# Shaping a minibinder against a Micromonospora flavin reductase

The binder covers a mostly helical surface of a flavin reductase from Micromonospora, where aromatic and small nonpolar side chains lie among charged and polar ones. Every structure here is modelled, and each effect on binding comes from computation rather than experiment.

Target sequence: MSRRPRPHQPMRPAWLCRNCAAPWPCAPAQLHLATEFYGHSVALAFYLAANMQDAVHDLYSLGVHPDPRALHARFLGWLSLTRRPHRYDVR

Starting 86-residue binder: EEEEFIEELIKELRKLSGSAASFDARKKLAEEVYEKFKKNRSNGNDPDSESPKSVLKEYLKAILSKFFPNSEEVEEFAKSIVDAID

Each mutant is built on the incumbent, the best design so far, and compared with it. All substitutions are in the binder, and they carry forward only when a mutant becomes the incumbent.

## Binder helices 2, 3 and 4

What does E73→D/I81→F do, when E73 forms a salt bridge with target R69 and I81 rests against target H72 and L76? The mutant scores far below the incumbent and yields no reliable pose. Aspartate may be too short for the bridge, or phenylalanine too bulky for the isoleucine site.

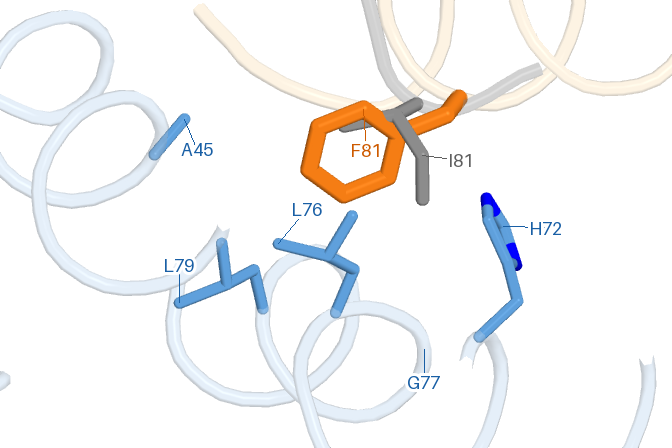
I81→F, with the old side chain gray, the new one orange and target residues, including H72 and L76, blue. The close-ups each come from a single predicted structure, whose polar contacts are dashed; a bond that most other predictions lack is treated as absent in the text.

How does F23→V/F67→Q fare, with F23 lying against target L33, E36 and F37, and F67 against target V56 and P68? It scores about level with the incumbent, which stays. V23 has no lasting contact and Q67 only grazes target Q53 and V56, suggesting that neither ring is essential.

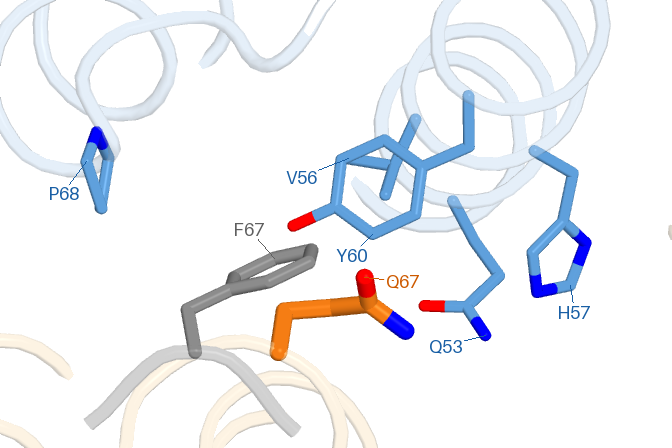
F67→Q beside target Q53, V56 and P68.

What follows from L56→M/Y59→F/F77→K? L56 sits against target V42, A45 and F46, Y59 against target F46 and A49, and F77 against target R69 and H72. The result falls far below the incumbent, with no dependable placement. Lysine near target R69 could be repelled, though any of the substitutions may be responsible.

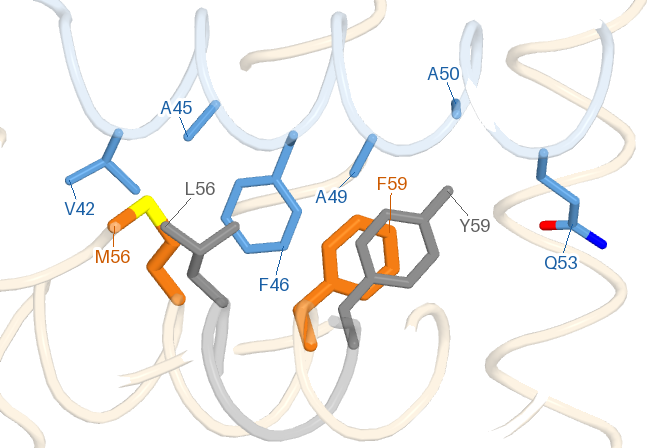
L56→M and Y59→F facing target V42, A45, F46 and A49.

What about R26→H/I63→M/K66→V, where R26 touches target Y47, I63 touches target A49 and K66 brushes target Q53? This mutant scores below the incumbent. H26 keeps its partner, M63 adds target M52 and Q53, and V66 makes no regular contact. Binder F77 loses its backbone hydrogen bond to target H72, but that also happens harmlessly with F23→V/F67→Q, so the contacts leave the drop unexplained.

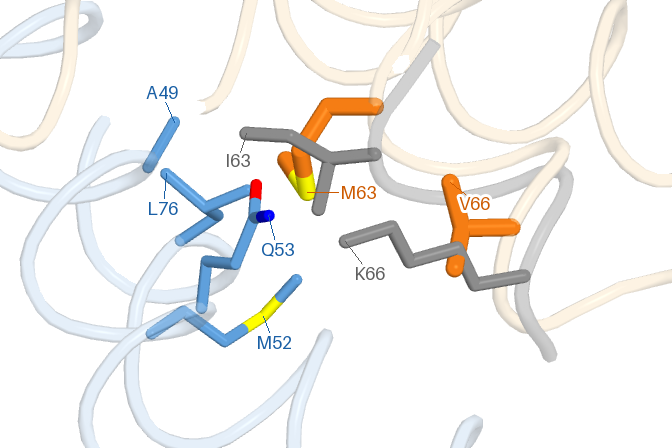
I63→M and K66→V near target A49, M52 and Q53.

How does F23→V/Y59→E perform, replacing the rings over target L33, E36 and F37 and over target F46 and A49? It comes in below the incumbent. The binder shifts, V23 meets target Q9, E59 finds no stable partner, and binder L56 leaves target A45 and F46. Since F23→V is tolerated earlier, a charge facing this nonpolar patch is the likelier cause.

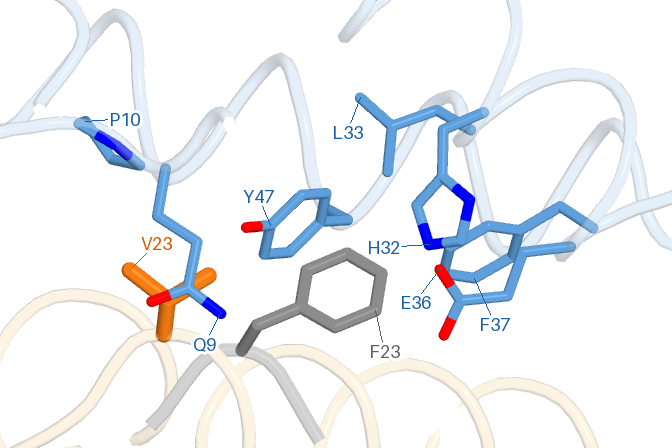
F23→V among target Q9, L33, E36 and F37.

## Binder helix 1 and its neighbours

What comes of L13→T/L56→N, given that L13 skims target F46 and A50 while L56 covers target V42, A45 and F46? The mutant scores far below the incumbent, and its pose is uncertain. Both substitutions add polarity, and asparagine probably suits the nonpolar site poorly.

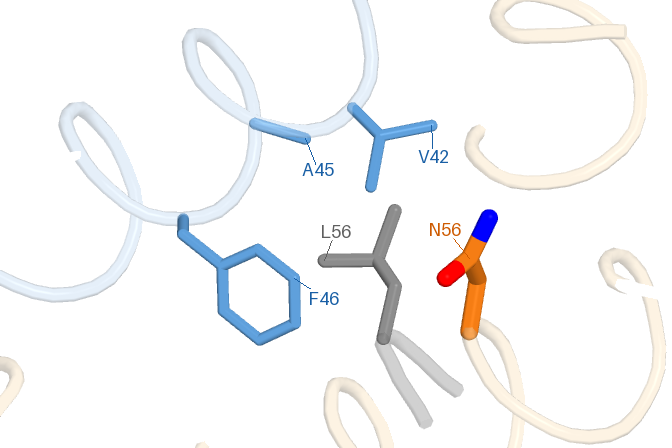
L56→N opposite target V42, A45 and F46.

Where does L13→V/R26→K land, starting from L13's light touch on target F46 and A50 and R26's contact with target Y47? It scores above the incumbent and replaces it. V13 settles against target A50, while K26 lies along target F37 and Y47 and forms a salt bridge with target E36. That charge pair plausibly helps, although neither substitution is tested alone.

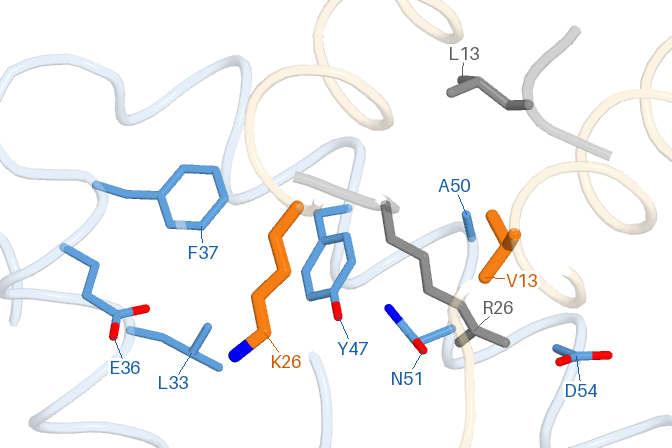
R26→K and L13→V with target E36, F37, Y47 and A50.

What is the effect of E7→W/F23→Y/K53→Y? E7 grazes target Q53, F23 now meets target E36 and F37, and K53 grazes target V42. The mutant scores below the new incumbent. In a shifted pose, W7 has no steady partner, Y23 meets target Q9, L33 and Y47, and Y53 rests on target V42. Binder K26 takes over binder R14's salt bridge to target D54 but nears target R12, a repulsion that may contribute.

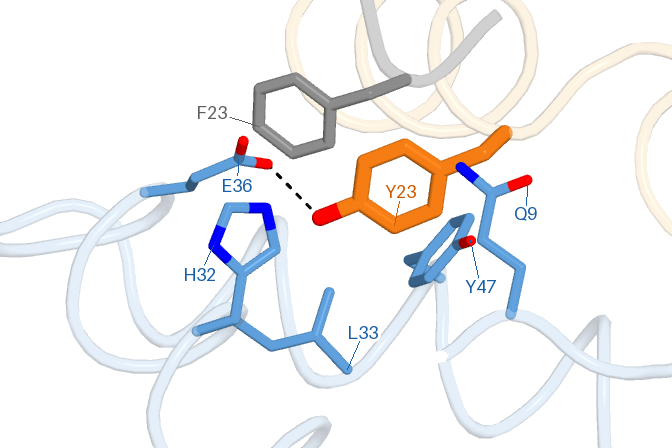
F23→Y near target Q9, L33 and Y47, with the old binder laid onto the new pose.

How does Y34→W/F77→Y compare, with Y34 now against target F46 and F77 against target R69 and H72? It ends up below the incumbent. W34 spreads across target V42, A43 and F46, but the binder moves, and Y77 touches only target H72, without the former backbone hydrogen bond. The larger side chains may displace the binder.

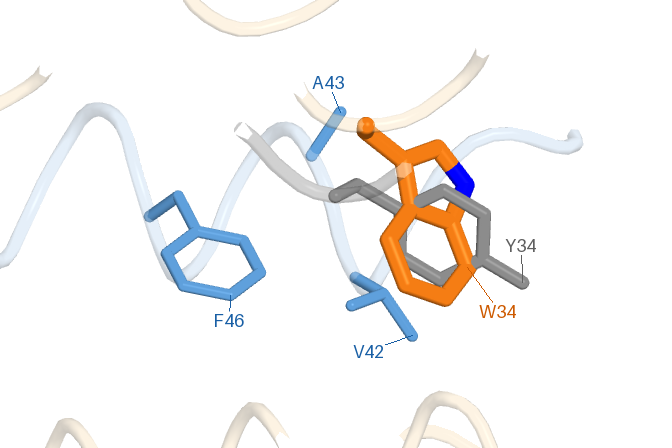
Y34→W by target V42, A43 and F46, with the old binder superimposed on the new pose.

What happens with K27→R/L56→I, where K27 touches target H40 and L56 touches target V42, A45 and F46? The mutant scores far below the incumbent and cannot be placed reliably. Charge and hydrophobicity are preserved, so shape is the likely issue, perhaps isoleucine's branching next to the helix backbone.

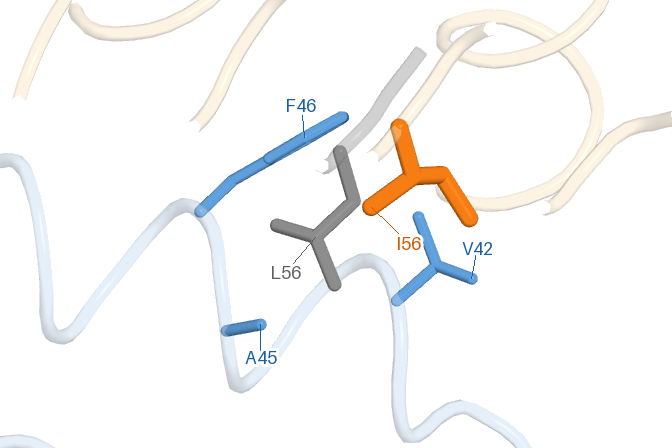
L56→I beside target V42, A45 and F46.

And G18→N/Y34→A, with G18 just reaching target Q9 and P10, and Y34 on target F46? This pair scores below the incumbent. N18 brushes target R12 and D54, and A34 still meets target F46. The salt bridge from binder K26 to target E36 disappears, which may account for the decline.

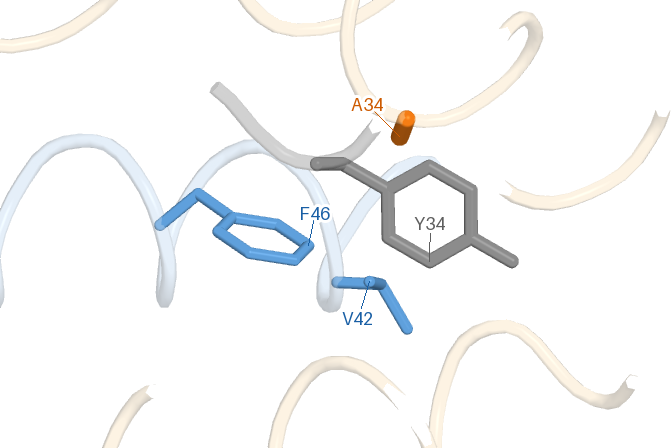
Y34→A next to target V42 and F46.

## Around target F46 and H72

What does Y34→D/F77→L bring, exchanging the rings that touch target F46 and target R69 and H72? Scoring above the incumbent, it takes its place. D34 meets target H40, and L77 keeps both the packing and the backbone hydrogen bond with target H72. Binder V13 reaches target F46, and binder R14 hydrogen-bonds to target Q53. A better seating of helix 1 may explain the gain, which belongs to the pair.

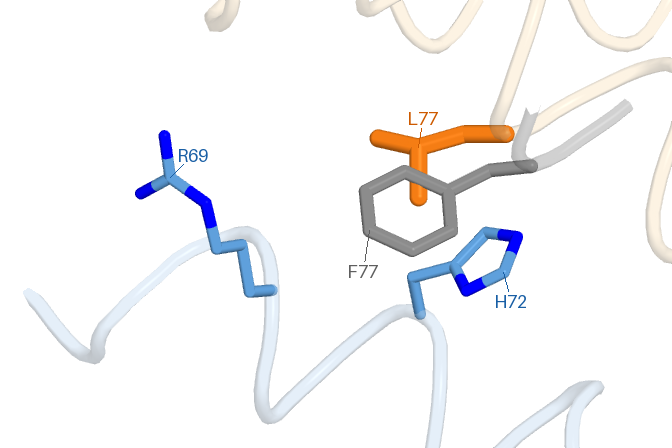
F77→L alongside target R69 and H72.

How does F23→S/Y59→F/F67→L turn out? F23 touches target E36, Y59 covers target F46 and A49, and F67 meets target V56 and P68. The mutant scores above the incumbent and succeeds it. S23 hydrogen-bonds to target E36, F59 adds target A50, and L67 keeps both partners. A hydroxyl plausibly suits the acid and a plain ring the nonpolar patch, though their contributions cannot be separated.

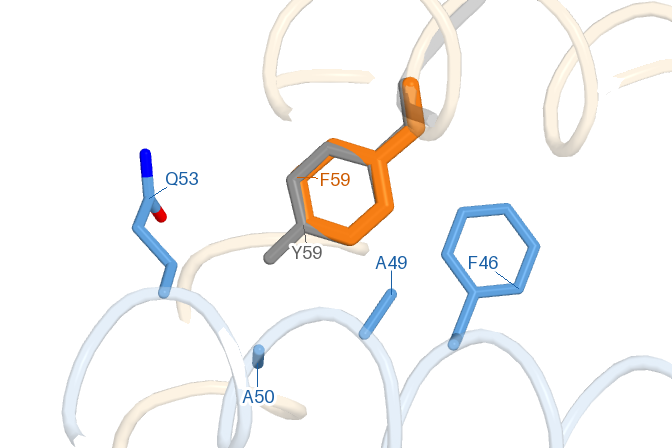
Y59→F over target F46, A49 and A50.

What of L56→M/I63→V, with L56 on target V42, A45 and F46 and I63 on target A49 and Q53? It scores far below the incumbent. M56 keeps the same partners, V63 loses target A49, and binder S23 and K27 lose their packing against target E36. Valine may be too short, or methionine may fit less snugly despite touching the same residues.

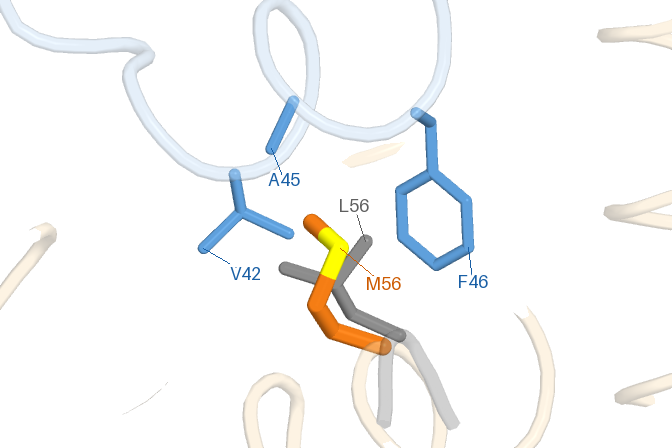
L56→M against target V42, A45 and F46.

## Around target H40, L76 and L79

Where does E31→M/N45→D/E76→R stand, when E31 skims target H40 and the other two have no lasting target contact? It scores below the incumbent. M31 lies against target F37 and H40, while D45 and R76 remain unengaged. The pose shifts, binder K26 approaches target R12 and helix 1 loses contacts, which may outweigh the new packing.

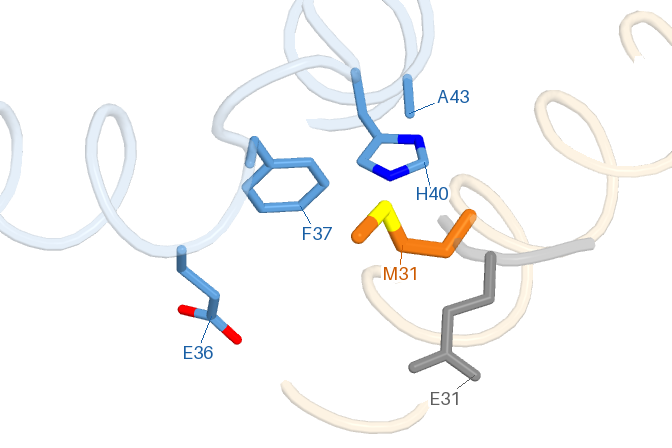
E31→M near target F37 and H40, with the old binder overlaid on the new pose.

What results from L60→Y/F68→E, where L60 grazes target A49 and L76, and F68 rests on target P68 and R69? The mutant scores roughly even with the incumbent and is not kept. Binder Y60 meets target M52, H72 and L76 and hydrogen-bonds to that histidine, while E68 disengages. Gain and loss may cancel.

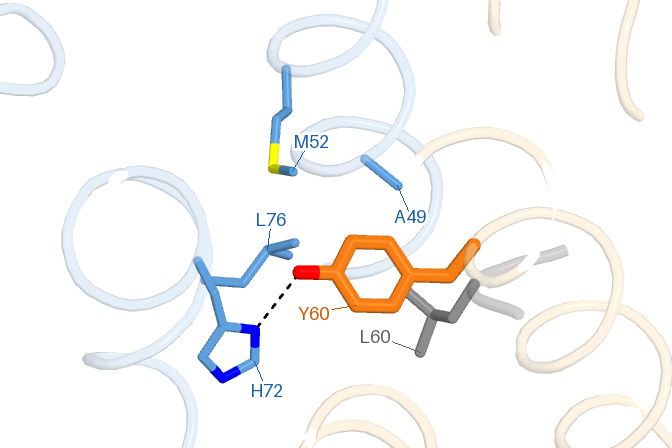
L60→Y amid target A49, M52, H72 and L76.

How does E31→M/I85→V do, with E31 brushing target H40 and I85 against target S41, V42 and L79? It falls below the incumbent. V85 loses target L79, and M31 again meets target F37 and H40. The pose shifts with the same helix 1 losses as in the other E31→M mutant, pointing to methionine as a likely cause.

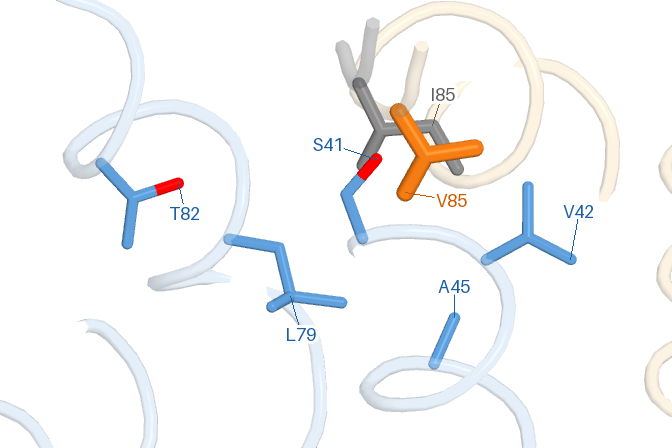
I85→V beside target S41, V42 and L79.

## The whole interface

The best design carries L13→V/F23→S/R26→K/Y34→D/Y59→F/F67→L/F77→L. It scores far above the start, and its interface is predicted with confidence.

Final sequence: EEEEFIEELIKEVRKLSGSAASSDAKKKLAEEVDEKFKKNRSNGNDPDSESPKSVLKEFLKAILSKLFPNSEEVEELAKSIVDAID

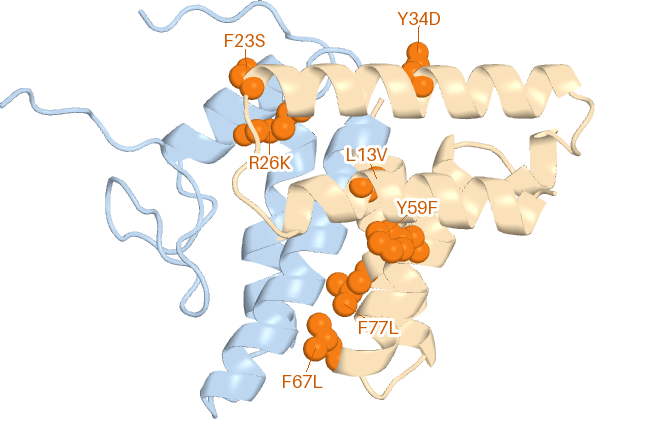
The final complex, with the target pale blue, the binder pale orange and side chains that differ from the start as orange spheres.

The predictions favor a nonpolar centre, with binder L56, F59 and I63 covering target V42, A45, F46, A49 and A50. Leucine looks especially important at position 56: every mutant replacing it scores far below its incumbent, though each also carries other substitutions. Leucine suffices at binder positions 67 and 77, against target V56, P68 and H72, while binder I81 and I85 extend the nonpolar contact to target L76 and L79.

Around this centre, the predictions favor matched polar partners: binder S23 and K26 for target E36, binder R14 for target Q53, and binder E73 for target R69. With the caution that substitutions come in groups, they argue against charge at binder positions 59 and 77, shorter side chains at 63 and 73, added bulk at 34 and 81, and methionine at 31. Extra local contact brings no predicted benefit in the mutants that shift the binder from its pose.